An exposed protein surface poses a chemical problem for any binder: water already satisfies its polar groups, so a partner must replace the hydrogen bonds it displaces while fitting closely enough to gain from burying nonpolar atoms. Here that problem is set by a (2Fe-2S)-binding protein from Sphingomonadaceae, possibly a single domain of it, and the binder is a 114-residue nanobody.

Target sequence: MGSADHIAEGQASVHAVGGWQVLLTRHEDAIVAVNDRCTHAAARLSTGRIRRGALMCPLHGARFDLADGHCIGGAYPALRRFPVRESDGVVEVAVPATPPGMDEMPVDH

Starting nanobody: QVQLVETGGGLVQPGGSLRLSCTASGFTISSRSMTWYRQAPGKQRELVAVIADPLGIVNYTDSVRGRFTISRDNTKNMVYLQMNSLKPEDTAVYYCNVNGDNSWGQGTQVTVSS

In silico complex, binder last:
Amino acid sequence: MGSADHIAEGQASVHAVGGWQVLLTRHEDAIVAVNDRCTHAAARLSTGRIRRGALMCPLHGARFDLADGHCIGGAYPALRRFPVRESDGVVEVAVPATPPGMDEMPVDH
Amino acid sequence: QVQLVETGGGLVQPGGSLRLSCTASGFTISSRSMTWYRQAPGKQRELVAVIADPLGIVNYTDSVRGRFTISRDNTKNMVYLQMNSLKPEDTAVYYCNVNGDNSWGQGTQVTVSS
């Protein structure tokens, strides 16, 4: 049973990959990987909700389209996305070789 | 106490294979992200491969993608790095580490030389 089998629509999980906090979910049968950091106030998106293909920030309710990461309504920058590939049930996420800086990490509120 | 012990290094010809093992004690690897790093003489330690909790999400640096495979055996509390198609530039000391830990073991030397 590979890791891809446990990634379901409407459910977010966070994974520490090379120092990056990577949120994973499934959207329209494709695996989506984004930085677990809301572009408004750096809240952890993984503690928010997914509804109808949008990821909702738990702090101020910003909504991000899982198809491309843009902020619905345009108030804030798009989420940082990471390339993801699925092969034989194994999921690979490509993160930068350098660790994230402070402006790339979520903060607790 | 958290301890990570790397084994399996050695001298190998270009194109050869090695399998590195990381034996963990003092914690359960299935709940942690585990990383292989390497450090060549005079260079900074660089990330090689990651296997992240608990789903086993993997990541590889570009220079090893397709040649190296990270895996784990939760029942033995071990992490592995299968290294195929080895090149001279893979020569380094290889270290296993757990996310959030800043202590390092001795590592295991891999030397790829014709």
């Amino acid at each position: 049973m590979g890791s891809a089998d446990h990634i379901a629509e409407g459910q977010a999980s966070v994974h520490a990959v090379g120092g990056w906090q990577v949120l994973l979910t499934r959207h329209e049968d494709a695996i989506v990987a984004v930085n677990d950091r809301c572009t408004h106030a750096a809240a952890r998106l993984s503690t928010g909700r997914i509804r109808r293909g949008a990821l909702m920030c738990p702090l101020h309710g910003a909504r991000f389209d899982l198809a491309d990461g843009h902020c619905i309504g345009g108030a804030y920058p798009a989420l940082r996305r990471f390339p993801v590939r699925e092969s034989d049930g194994v999921v690979e996420v490509a993160v930068p070789a350098t660790p994230p800086g402070m402006d790339e990490m979520p903060v607790d509120h | 106490q958290v301890q990570l012990v790397e084994t399996g290094g050695g001298l190998v010809q270009p194109g050869g294979s090695l399998r590195l093992s990381c034996t963990a004690s003092g914690f359960t690897i299935s709940s942690r992200s585990m990383t292989w790093y390497r450090q060549a003489p005079g260079k900074q330690r660089e990330l090689v491969a990651v296997i992240a909790d608990p789903l086993g999400i993997v990541n590889y640096t570009d220079s090893v993608r397709g040649r190296f495979t990270i895996s784990r055996d939760n029942t033995k509390n071990m992490v592995y790095l299968q290294m195929n198609s080895l090149k001279p530039e893979d020569t380094a000391v290889y270290y296993c580490n757990v996310n959030g830990d800043n202590s390092w073991g001795q590592g295991t030397q891999v030397t790829v030389s014709s």

All structures and outcomes described here are computed, and none is measured at the bench. Numbering runs sequentially along each chain and follows no antibody scheme. Each trial alters the parent sequence, the best design up to that point, and is judged against it; changes are carried forward only when they improve on it. The starting nanobody has no reliably modelled position on the target.

In trial 1, S33T/I57V is predicted to be harmful. The changes add a methyl group in the binder's CDR1 and remove one in CDR2. Neither parent nor variant docks convincingly, so there are no contacts to explain the decline.

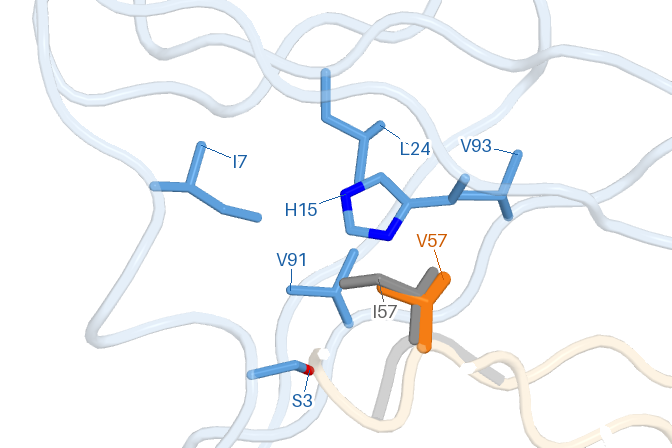
I57V beside target I7, H15, L24 and V91, with the old side chain gray, the new one orange and target residues blue. Throughout, dashed lines are the polar contacts of just the one model drawn; the text follows the consensus of the predictions, so the two can differ.

Trial 2 makes V58P in CDR2, which is predicted to be harmful. Proline restricts the backbone and has no amide hydrogen to donate. That could matter here, but with both designs lacking a dependable pose it remains a conjecture.

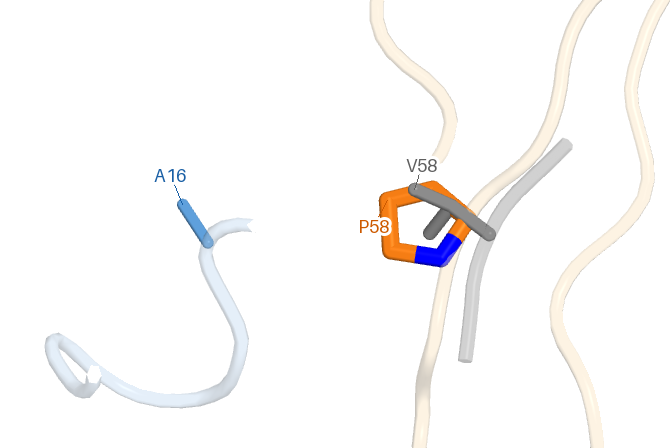
V58P near target A16, with the old binder superposed on the new pose.

V58L, in trial 3, is predicted to be very helpful. A defined interface appears where there was none: binder L58 rests against target V90 and E92, and its main chain hydrogen-bonds to that of target V91 and V93. This is the pattern of one strand pairing with the edge of another. Leucine reaches farther than valine and, unlike proline, keeps its amide hydrogen, so it plausibly allows side-chain packing and backbone pairing together. The variant becomes the parent sequence.

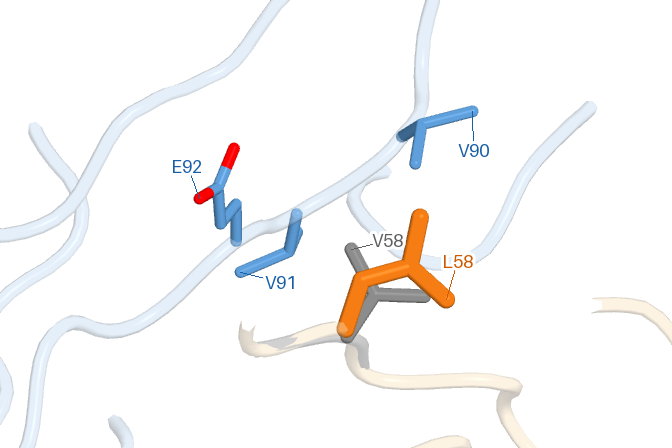
V58L with target V90, V91 and E92.

For D53T/L55Q, trial 4, the prediction is strongly harmful. In the parent, binder D53 hydrogen-bonds to and lies against target H15, while binder L55 contacts target H6 and H15. With threonine and glutamine in these CDR2 positions, the binder can no longer be placed with confidence. The trial does not separate the effects of the two changes.

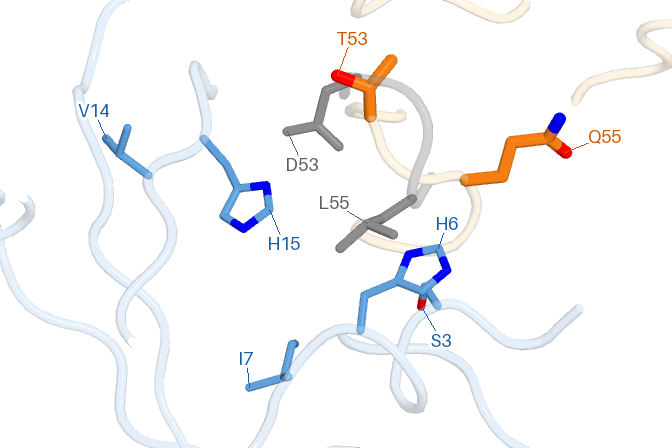
L55Q and D53T with target S3, H6, I7 and H15.

Trial 5 introduces G56Y/N59F/N102K and is predicted to be highly helpful. Binder N59 previously lay on target V17 and hydrogen-bonded to the backbone of target V93; F59 instead fills in against target H15, V17, V22 and V93, a largely nonpolar patch well suited to a phenyl ring. Binder Y56 only grazes target S3, much as glycine grazed S3 and V91, and position 102 in CDR3 makes no lasting contact as either residue.

Elsewhere, binder Y60 gains packing on target E92 and backbone pairing with target V93, and binder E46 reaches target A97. Binder S33 gives up its hydrogen bond and packing with target A16, and binder L47 leaves target G18. F59 is the most suggestive contributor, but no change is isolated. All three enter the parent sequence.

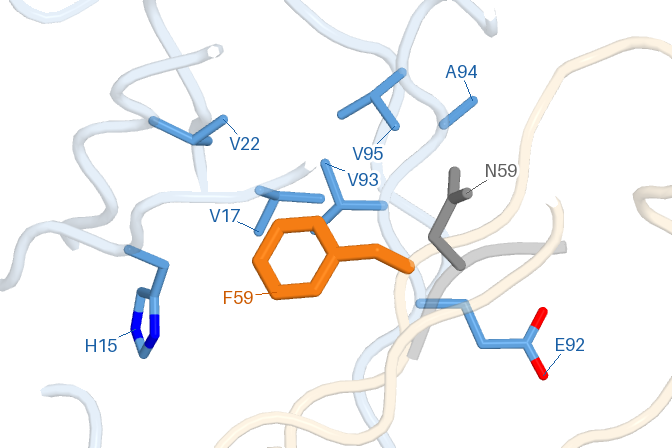
N59F among target H15, V17, V22 and V93.

The change in trial 6, T28S, is predicted to be harmless, with no appreciable gain either. This CDR1 position has no steady contact with the target before or after, so removing a methyl group has little to disturb. The parent sequence keeps T28.

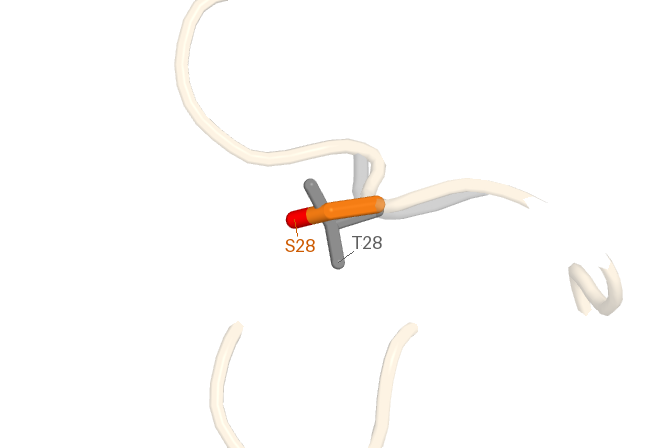
T28S, with no target residue near enough to be drawn.

Trial 7 tests L55Q alone, and it is predicted to be severely harmful. Binder L55 lies against H6 in a target helix, whereas the glutamine variant has no credible pose. This change is therefore sufficient to unsettle the present parent and may account for trial 4. The contacts do not establish why, and they do not show that touching H6 is itself required.

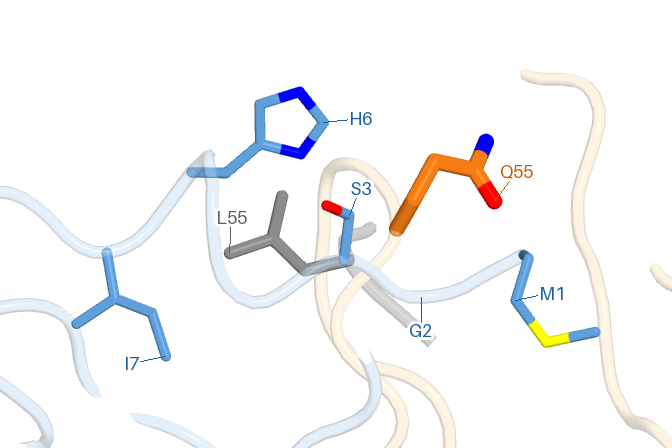
L55Q near target G2, S3, H6 and I7.

D53Y/Y56N/I57W is predicted to be very harmful in trial 8, and the model no longer settles on a placement. In the parent, binder D53 and Y56 only brush target H15 and S3, respectively, but binder I57 nestles against target H15, L24 and V91. Tryptophan may be too bulky for that space, although the ring added at 53 and the ring removed at 56 could also contribute.

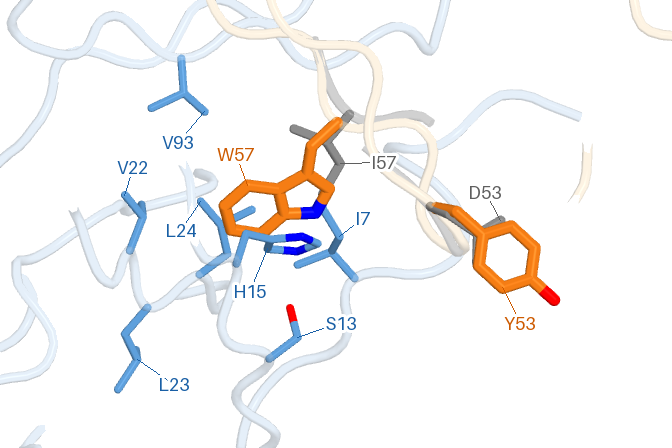
I57W and D53Y with target I7, H15, V22 and L24, the variant superposed on the earlier design's pose.

In trial 9, L55G/I57V is likewise predicted to be strongly harmful. Glycine removes the binder side chain that meets target H6 and loosens the loop, while valine shortens the one that meets target H15, L24 and V91. No dependable pose remains. Poorer filling and greater flexibility are both plausible causes.

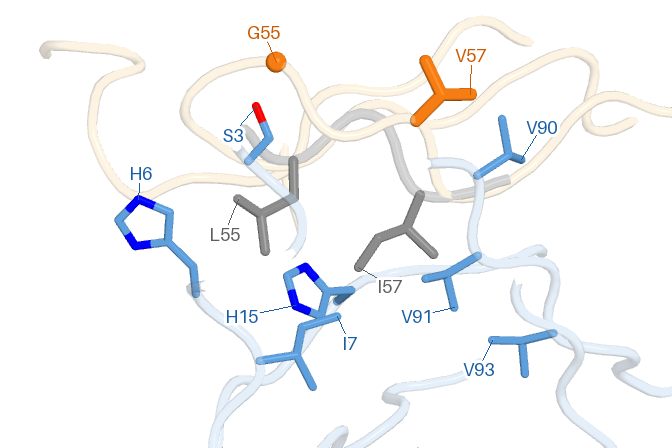
I57V and L55G with target H6, I7, H15 and V91.

Trial 10 pairs F59Y/N99T, a combination predicted to be very harmful. Binder Y59 still contacts target H15, V17, V22 and V93, but brings a hydroxyl to a mostly nonpolar patch. In CDR3, binder N99 hydrogen-bonds to the backbone of target A16, and the shorter T99 holds no steady contact. Binder V50 also parts from target V17, and binder I57 from target H15. The hydroxyl, the missing hydrogen bond or both may be responsible; an unchanged set of neighbors for the ring does not guarantee an equally good fit.

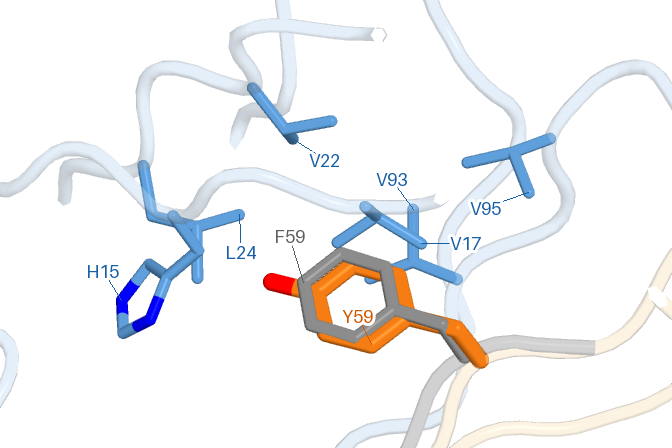
F59Y with target H15, V17, V22, L24 and V93.

D53S/L58V/F59N, trial 11, is predicted to be severely harmful. It restores the starting residues at binder positions 58 and 59, withdrawing leucine from target V90 and E92 and the phenyl ring from its valine-rich patch, and the binder loses its defined position. This agrees with trial 3. Binder D53 has only a glancing contact with target H15, and the effect of serine there cannot be separated.

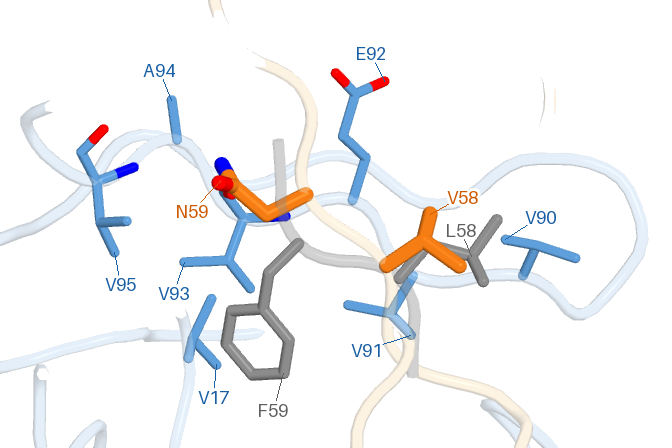
F59N and L58V with target V17, V90, V91, E92 and V93.

The prediction for trial 12, I57V/F59N/N99E, is again strongly harmful, with no reliable pose. Binder positions 57 and 59 both offer less nonpolar surface to the target around H15. At binder position 99, glutamate replaces the amide that bonded to the backbone of target A16 with a carboxylate, which cannot normally donate a hydrogen bond. Any of these could weaken the modelled interface.

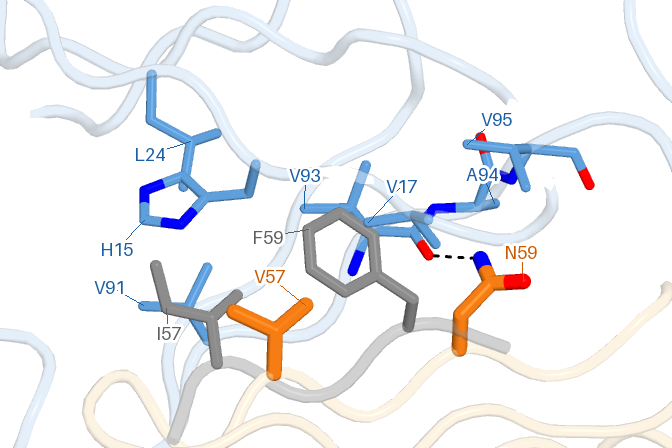
F59N and I57V with target H15, V17, L24, V91 and V93.

Trial 13 makes L55F/I57E/F59E and is predicted to be very harmful; the variant fails to dock convincingly. The glutamates replace binder side chains that cover target V17, V22, L24, V91 and V93. Burying neighboring negative charges against such residues would cost their hydration with little in return, which is a likely explanation. Phenylalanine in place of the leucine that meets target H6 cannot be judged separately.

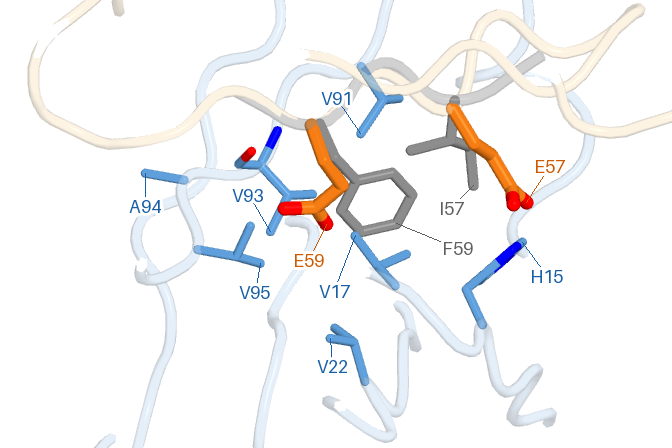
I57E and F59E with target H15, V17, V22, V91 and V93, the variant superposed on the earlier design's pose.

In trial 14, D53T/L55H is predicted to be helpful. Binder T53 skims target H15 as aspartate did, and H55 has no persistent contact, so the packing of L55 on target H6 proves dispensable. The gains appear next door, where binder Y56 now lies against target S3 and A4 and hydrogen-bonds to the backbone of S3, while binder I57 loses contact with target V91. The pair may act indirectly, by reshaping CDR2 so that the tyrosine seats better. Neither change can be credited alone, and the contacts leave open why histidine is accepted at 55 when glutamine is not. Both pass into the parent sequence.

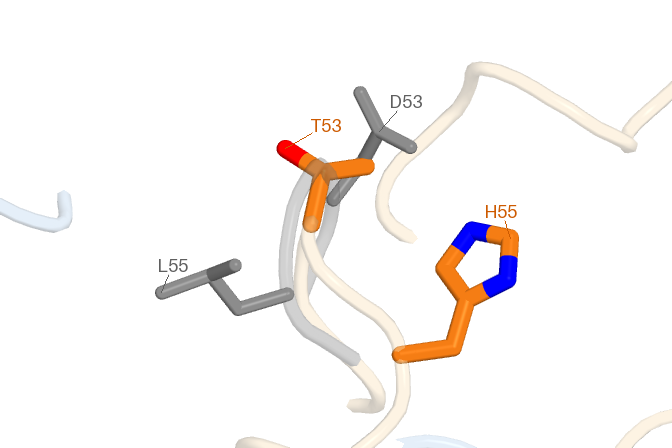
L55H and D53T, with the old binder superposed on the new pose and no target residue near enough to be drawn.

Y56R/I57V/F59N, in trial 15, is predicted to be strongly harmful. In the current parent, binder Y56 covers target G2, S3, A4 and I7, bonds to the backbone of S3 and pairs its main chain with target V91. Binder I57 meets target I7, H15 and L24, and F59 occupies its usual patch. Exchanging these for a flexible cation, a shorter branch and a small amide leaves no trustworthy pose, probably because so much fitted surface goes at once.

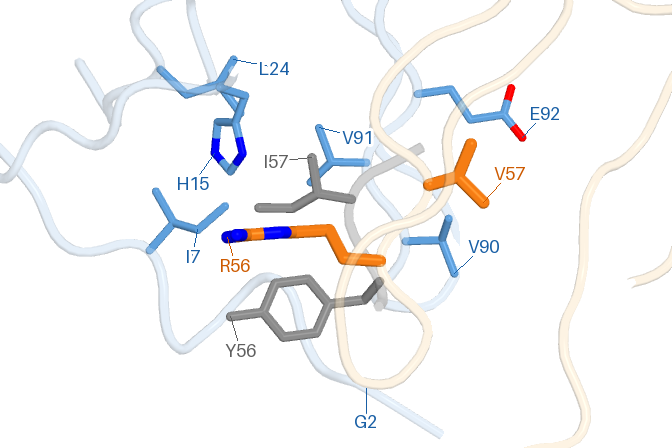
Y56R and I57V with target G2, I7, H15, L24 and V91, the variant superposed on the earlier design's pose.

Trial 16 makes A52N in CDR2, and this is predicted to be harmful. Binder A52 scarcely reaches target H15, whereas N52 hydrogen-bonds to it. Binder L47 also gains packing on target G18 and A97 and a main-chain bond with A97. However, binder Y56 loses its hydrogen bond to target S3, and binder I57 loses its packing on target H15. The larger side chain seems to shift the loop, trading established contacts for less useful ones.

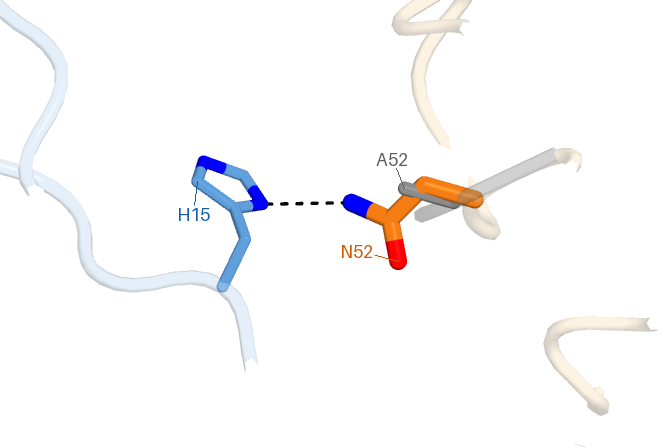
A52N beside target H15.

The best design overall is that of trial 14, which carries D53T/L55H/G56Y/V58L/N59F/N102K. It is predicted to be a large improvement on the start and has a confidently modelled interface.

Final nanobody: QVQLVETGGGLVQPGGSLRLSCTASGFTISSRSMTWYRQAPGKQRELVAVIATPHYILFYTDSVRGRFTISRDNTKNMVYLQMNSLKPEDTAVYYCNVNGDKSWGQGTQVTVSS

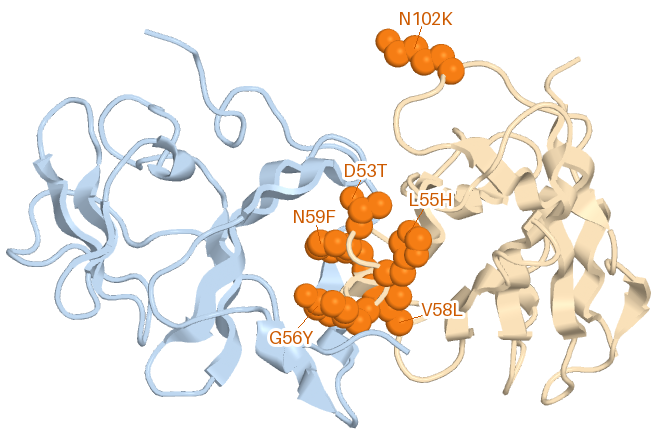
The whole final complex, with the target pale blue, the binder pale orange and side chains that differ from the start as orange spheres.

The predictions favor a binder that pairs its backbone with the target strand at V91, V93 and V95, here through binder residues 56, 58 and 60, and supports that pairing with fitted, mostly nonpolar side chains. Leucine at binder position 58, against target V90 and E92, has the clearest support as a single change. Evidence from combined changes favors tyrosine at 56 against the target's N-terminal residues, isoleucine at 57 against target I7, H15 and L24, phenylalanine at 59 against target H15, V17, V22 and V93, and an amide at 99 to bond with the backbone of target A16. Around this core, binder L47 and V50 cover target V17, binder E46 and T61 meet target A97, and binder R65 meets target A94.

The predictions also favor a small residue at binder position 52 and threonine at 53 together with histidine at 55. They disfavor valine or proline at 58, glutamine at 55, and combinations that shrink or enlarge I57 or put polar or charged groups at 57 and 59. An added hydrogen bond is not expected to help if it comes at the expense of this core.